A lysine in one of the target's loops sits at the heart of this site, with a binder loop and a binder helix both hydrogen-bonding to it. The target is a VapC toxin family PIN domain ribonuclease from Thermoprotei, and the binder is a 93-residue minibinder. All structures and binding effects here were computed, not measured.

Target sequence: MSKLLFDASSLIYALKLKKIDLLYGSYVQQLTIYEALNAIWKETYLTKTLNPEETNKIIDVIKDILEYVTILTISTKETRIFEKAIELGITVYDASYIVLAEENNLTLVTEDNKLKEKAEKIVKTKTIKDLVKTS

Starting binder: DDLEVVDEYADDLGPNNTAAEVRALLESADLGLIFYRKVMAKLIQAGRFGVAPTPEDSLAMIERSTKSFLRRHKRRKARLEAALVRAEAKEAQ

Backbone model:
């Protein structure tokens, strides 16, 4: 049985698809929280697809989710993350997901195609669509 | 068009869990239901947040997702309850 590590793209998409049971008992990292908040900020103040009232509800949802997941830290893994970023020609942010997934035996879940292409050579990598089926 | 989570990503039950381990999984299943209900209630209040083109379609999507989850939750609880009976019997010898 495989445990799941979500990045912000997959976390947000799971919420938009209403497939939140995927998130219970799963994993994120502290970076995921910042990225998710920033994505919601963009939807409110740049693209204006959400009003402030809706934004407050989604922030409450994120707070609820965080009570039921494991939030990973990069502490003690900084050198390995930096080396992985250089090896793969990617940001340290993307490399942190790969290193955390590898070291914790997690399946990385992402909707970011560039991250997926680099990550799947190293760790099990899935999209939300890979985790659901038509019933 | 109902999308369901594949069981292999939703279930931690192994072939030889102890009764204590199965009881912990049953508690986790109950907490998962509480989590699910709490989050879905709030997602209803944020109707434009989603992939559906209208708030009405978003609500329908929530209803289908909830029915799918409750069906899977019921099946998972039944499997765990059966596993508990077997584990308790084995440990009682």
């Amino acid at each position: 049985m495989s445990k799941l590590l979500f990045d912000a793209s997959s976390l947000i998409y799971a919420l938009k698809l209403k497939k939140i049971d995927l998130l219970y008992g799963s994993y994120v990292q502290q970076l995921t929280i910042y990225e998710a908040l920033n994505a919601i900020w963009k939807e409110t103040y740049l693209t204006k697809t959400l009003n402030p009232e809706e934004t407050n509800k989604i922030i409450d949802v994120i707070k609820d989710i965080l009570e039921y997941v494991t939030i990973l830290t990069i502490s003690t893994k900084e050198t390995r993350i930096f080396e992985k970023a250089i090896e793969l020609g990617i940001t340290v942010y993307d490399a942190s997901y790969i290193v955390l997934a590898e070291e914790n035996n997690l399946t990385l879940v992402t909707e970011d195609n560039k991250l997926k292409e680099k990550a799947e050579k190293i760790v099990k990598t899935k999209t939300i669509k890979d985790l659901v089926k038509t019933s | 068009d109902d999308l369901e989570v594949v069981d292999e990503y939703a279930d931690d039950l192994g072939p030889n869990n102890t009764a204590a381990e199965v009881r912990a999984l049953l508690e986790s299943a109950d907490l998962g239901l509480i989590f699910y209900r709490k989050v879905m209630a709030k997602l209803i209040q944020a109707g434009r947040f989603g992939v559906a083109p209208t708030p009405e379609d978003s609500l329908a999507m929530i209803e289908r997702s909830t029915k799918s989850f409750l069906r899977r939750h019921k099946r998972r609880k039944a499997r765990l309850e059966a596993a508990l009976v077997r584990a308790e019997a084995k440990e009682a010898q």

That lysine is target K18. In the starting model, the binder's first helix lay across target I20, Y24 and V61, and the following loop placed F49 among target I12, L15 and I58. The second helix covered target K18 and D21, while a short N-terminal strand paired with the target's C-terminal strand.

Step 1 made F35L+Y36V in the first helix, where F35 rested against target I20, Y24, I65 and Y68, and Y36 against target I20 and D21. The pair was predicted to be severely damaging, so the starting design remained the incumbent. The variant could not be placed reliably. Smaller aliphatic side chains probably cannot cover the patch that the two rings did.

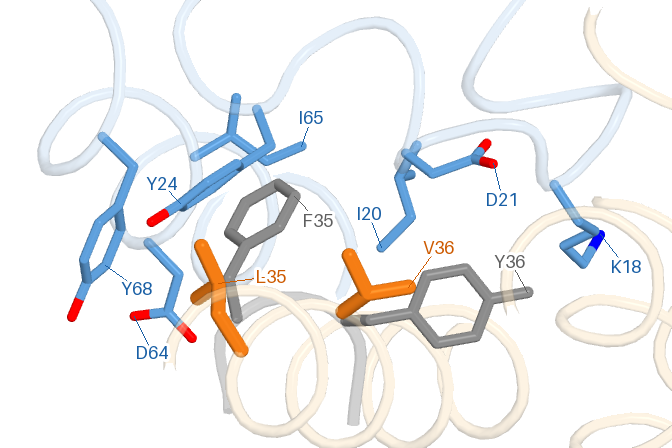
F35L+Y36V near target I20, Y24, I65 and Y68, with old side chains gray, new ones orange and target residues blue. These views use one predicted model apiece and draw its polar contacts as dashes; the text counts only contacts that most of the models share.

Step 2 tried K38M+K42I. Both lysines touched target D64; K38 formed a salt bridge with target E67, while K42 formed one with D64 and also met target V61. By the model, the variant was far less likely to bind. No dependable binding geometry emerged, plausibly because hydrophobic side chains left this acidic stretch without charge partners.

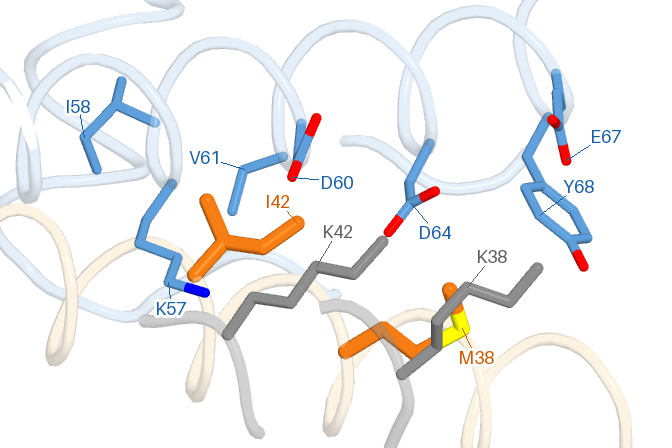
K38M+K42I, overlaid on the earlier pose, beside target V61, D64 and E67.

In step 3, D2N+L43V changed an aspartate that paired with target K19 and hydrogen-bonded to target S135, and a leucine touching target V61. The result was inferior by the score. N2 kept the S135 bonds but not the salt bridge, V43 met target K18 and V61, and hydrogen bonds to target Y24 and K57 were lost elsewhere. The missing charge may have contributed.

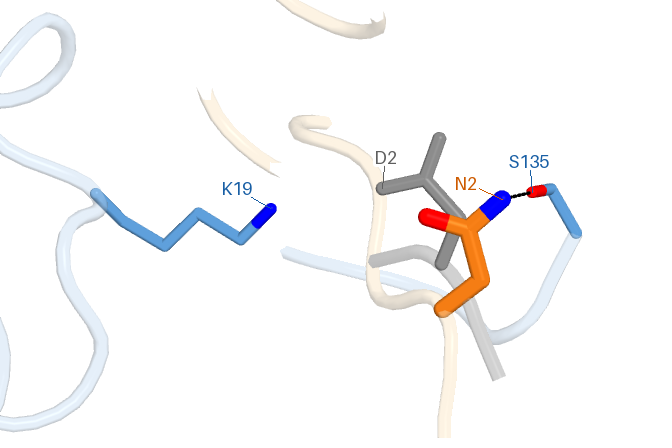
D2N with target K19 and S135.

Step 4, V39S+M40V, altered two first-helix residues lying on target I20, with V39 also reaching target V61. This was expected to reduce affinity. V40 still met I20, but S39 only grazed its neighbours, and binder S65 lost its bond to the target K18 backbone. Serine is probably too small and polar for this greasy surface.

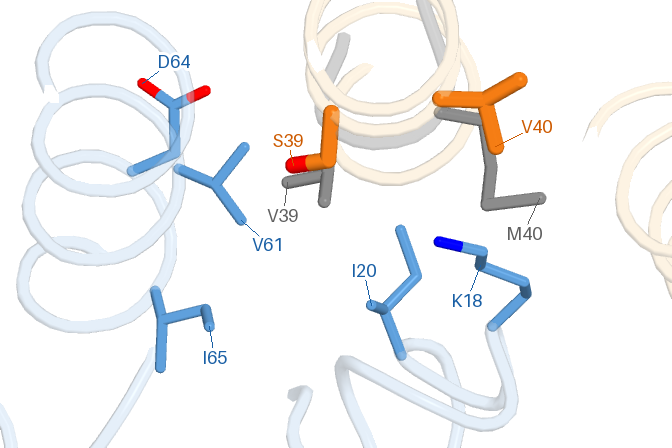
V39S+M40V near target K18, I20, V61 and I65.

Step 5 introduced E8L+G50S in two loops. E8 had only brushed target M1, and G50 had little contact with target K16 and K18. The modelled interface improved, and this variant became the incumbent. L8 settled against target M1 and L22, S50 stayed peripheral, and binder L43 gained target L15 and K18, though a few contacts elsewhere lapsed. The leucine's hydrophobic contact seems the likelier contributor, but it was not tested alone.

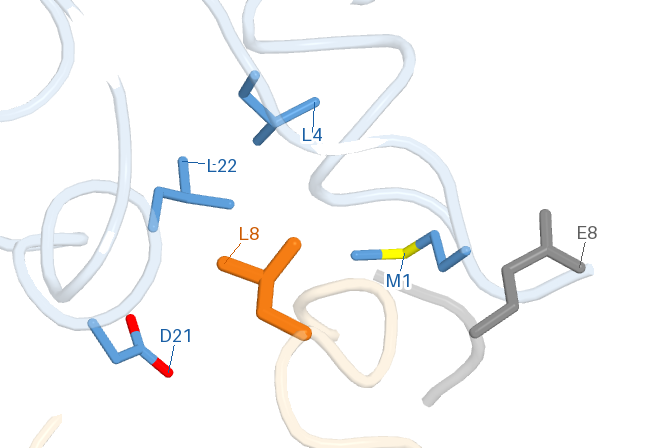
E8L near target M1, L4 and L22, with the old binder overlaid on the new pose.

Step 6 revisited both positions with L8Y+S50Q, replacing the leucine on target M1 and L22 and the loosely engaged serine. The changes were predicted to be damaging. Y8 kept M1 but traded L22 for target L131, Q50 added no firm contact, and binder K38 lost its salt bridge to target E67. Leucine may fit beside L22 better than a broad ring does.

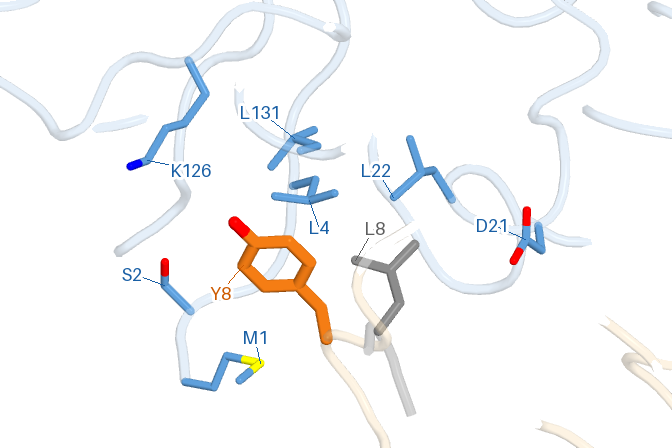
L8Y among target M1, L22 and L131.

Step 7 combined Y36M+A46K. In the incumbent, Y36 leaned on target I20 and the loop residue A46 on target I58. The variant was far inferior by the score and had no trustworthy placement. A long, charged lysine may not fit where alanine sat, and losing the ring at 36 could also have mattered.

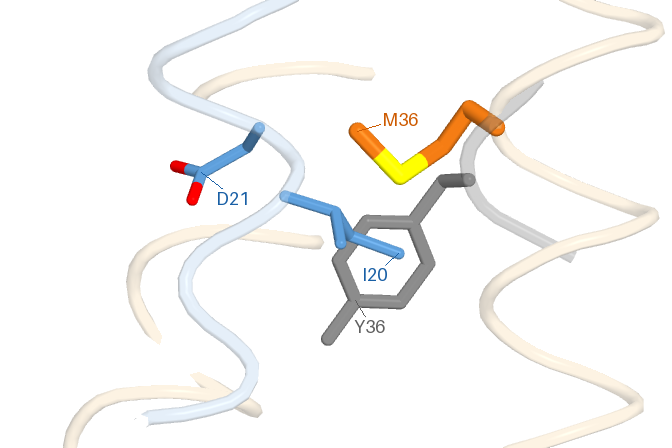
Y36M beside target I20 and D21.

Step 8 was V5D+R48N. The strand residue V5 contacted target K19, D21 and L22, and the loop residue R48 formed a salt bridge with target E54. The combination was expected to enhance affinity and became the incumbent. N48 kept the backbone hydrogen bond to E54 and replaced the salt bridge with another hydrogen bond. D5 made no lasting contact, and binder V6 lost its backbone pairing with target L131, so a better fit at 48 may have outweighed a cost in the strand.

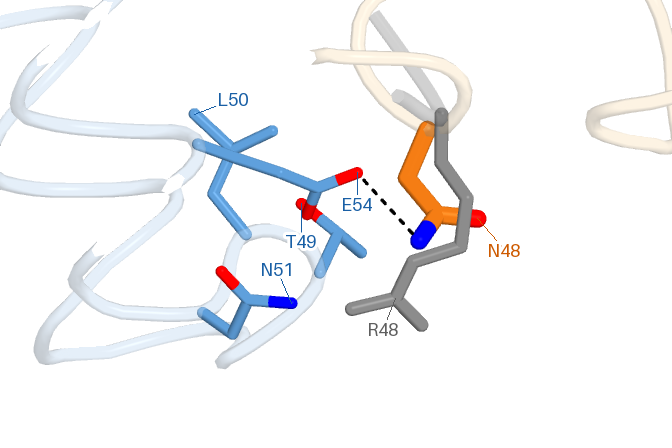
R48N near target T49, L50, N51 and E54.

With S50Y+R72H, step 9 changed the serine skirting target K16 and K18 and a second-helix arginine paired with target D21. The modelled interface deteriorated sharply. Y50 hardly engaged the target despite its size, and H72 held no stable contact. Histidine is shorter and mostly neutral, making the lost salt bridge a reasonable suspect.

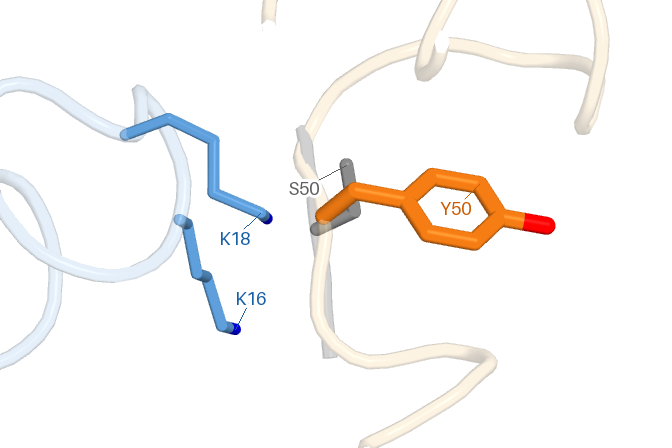
S50Y beside target K16 and K18.

Step 10 made Y36L+F49I. Y36 touched target I20 and D21, while F49 nestled among target I12, L15, K16, E43, L50 and I58. A large reduction in affinity was predicted. I49 kept the backbone hydrogen bond to target K18 but otherwise reached only K16 and I58, and L36 retained only I20. An underfilled pocket is a likely cause, although every variant lacking Y36 also fared badly, each with a second change.

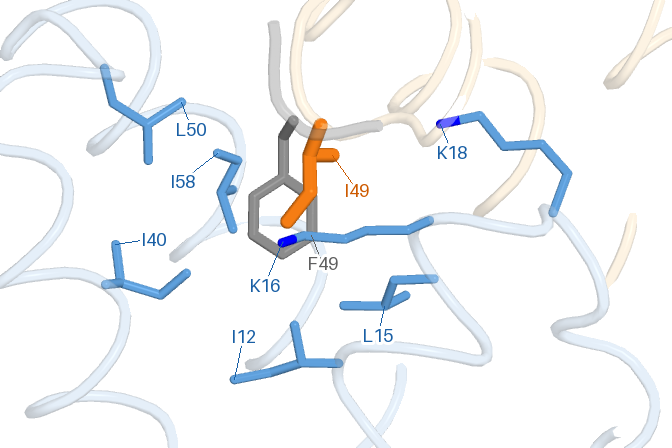
F49I among target I12, L15, K16, L50 and I58.

In step 11, M40I+Q45R replaced a methionine on target I20 and a glutamine that lay along target K57 and hydrogen-bonded to it. The model rated this design less likely to bind. Binder I40 still touched I20, whereas R45 had only a backbone hydrogen bond to K57. Placing a positive charge beside a lysine may have been unfavorable.

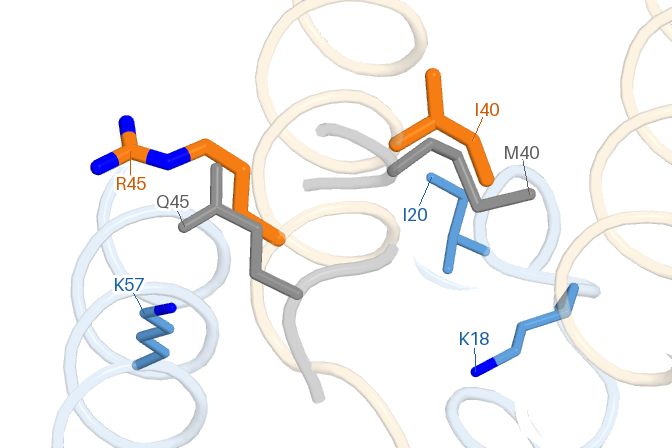
M40I+Q45R with target K18, I20 and K57.

Step 12 tested D1Y+S65N. D1 had no regular partner, and S65, in the second helix, touched target K18 and bonded to its backbone. The changes were predicted to be tolerated, leaving the ranking about level and the incumbent in place. Y1 skimmed target T134, and N65 bonded to the backbones of target L17 and K18. Asparagine apparently can do serine's job, with no evident gain from the extra bond.

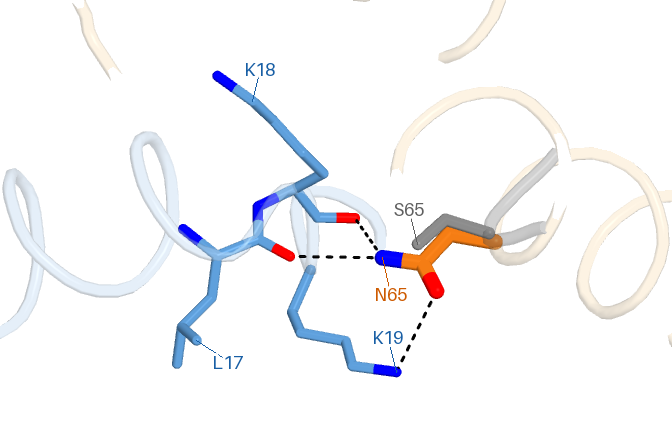
S65N near target L17, K18 and K19.

Step 13, N48R+S58W, changed the asparagine bonded to target E54 and a second-helix serine at the fringe of target K18. It was inferior to the incumbent by the score. R48 regained the salt bridge, but the hydrogen bonds from binder positions 47 and 48 to E54 disappeared, and W58 found no steady partner. This fits a preference for hydrogen bonding at E54, though the tryptophan may have carried its own cost.

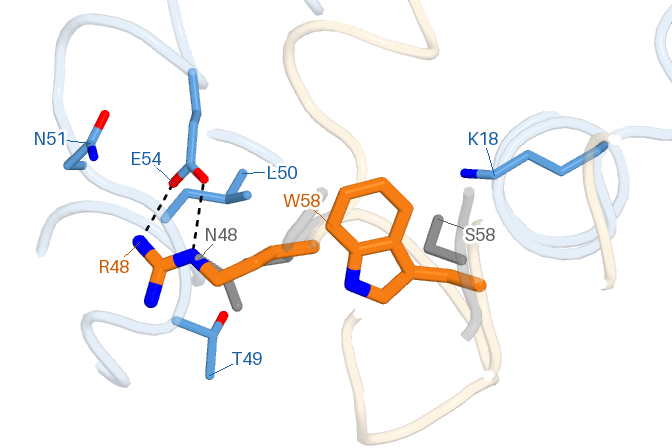
N48R+S58W with target K18, L50 and E54.

Step 14 applied D5V+I62A to the disengaged strand aspartate and a second-helix isoleucine resting on target K18. The pair was predicted to be advantageous and was carried forward. V5 again met target K19, D21 and L22, and binder D2 and L3 recovered backbone hydrogen bonds to target S135 and K19. A62 still touched K18. Reseating the strand probably helped, even as binder V39 and K42 lost contact with target V61, but the alanine's share is unknown.

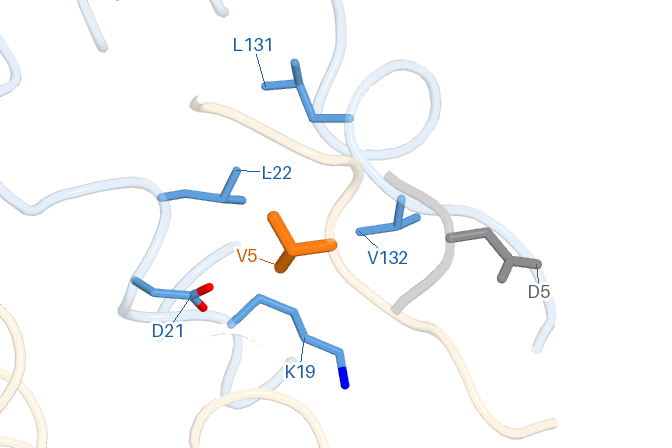
D5V near target K19, D21 and L22, with the old binder overlaid on the new pose.

Step 15 tried L43N+S65Y. L43 lay against target L15 and K18, and S65 hydrogen-bonded to target K19 and the K18 backbone. The model judged binding far less likely and gave no reliable arrangement of the complex. Asparagine may suit the leucine's nonpolar contacts poorly, and tyrosine may be too bulky for a spot that accommodated serine and asparagine.

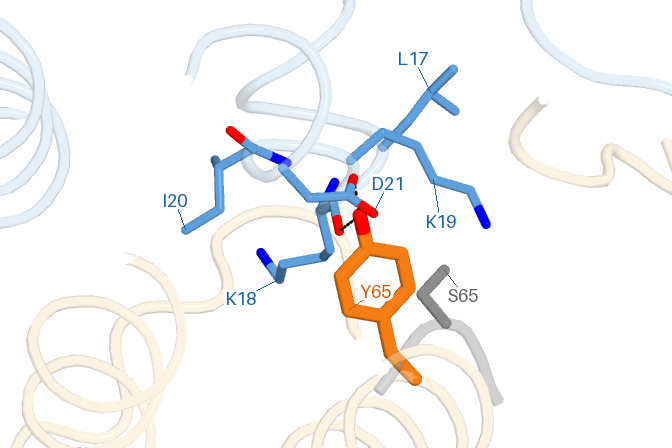
S65Y near target L17, K18, K19 and D21.

Step 16 made V6P+L31Q. V6 touched target L131 and V132 and paired with the L131 backbone, while L31 sat on target Y24. The modelled interface deteriorated. Q31 still met Y24 and P6 still met L131, but the backbone bond and the V132 contact were gone. Proline has no amide hydrogen to donate, which likely disrupted the pairing.

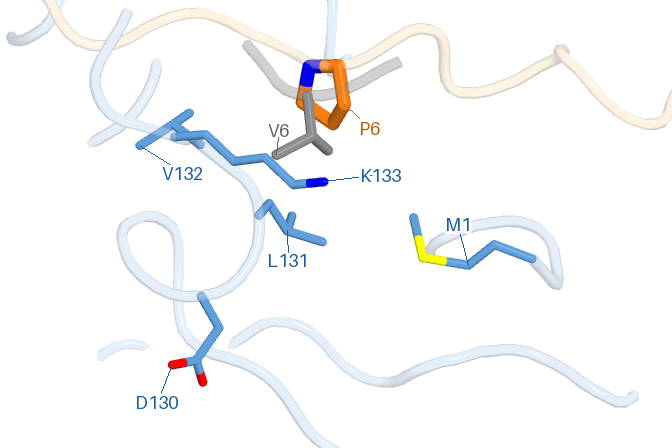
V6P beside target L131, V132 and K133.

The best design overall came from step 14 and was far superior to the start by the score. It carried E8L+R48N+G50S+I62A, with position 5 back at its original valine.

Final binder: DDLEVVDLYADDLGPNNTAAEVRALLESADLGLIFYRKVMAKLIQAGNFSVAPTPEDSLAMAERSTKSFLRRHKRRKARLEAALVRAEAKEAQ

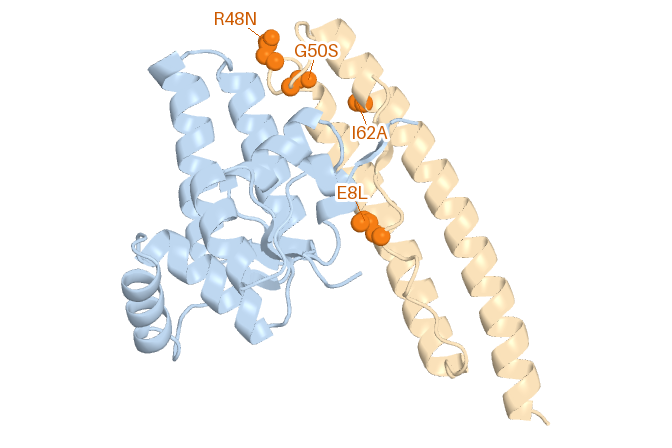
The final complex, with the target pale blue, the binder pale orange and side chains that differ from the start as orange spheres.

Since changes always came in pairs, preferences at single positions are inferences. The predictions favor a hydrophobic core to the interface: binder F49 filling the pocket by target I12, L15 and I58, aromatic rings at binder 35 and 36 over target I20, Y24 and Y68, and nonpolar residues at 39, 40 and 43. Near the binder's N-terminus, they favor valine at 5 and leucine at 8 against target L22, with a backbone amide at 6 free to bond to target L131.

Around that core, they favor positive charges at binder 38, 42 and 72, facing target E67, D64 and D21, and neutral amides at 45 and 48, facing target K57 and E54. Beside target K18, a compact hydrogen-bonding residue suits binder 65, and alanine appears sufficient at 62. They argue against shrinking the aromatics, making the core polar, removing those positive charges, putting proline at 6, or placing bulky side chains at 46, 50 or 65.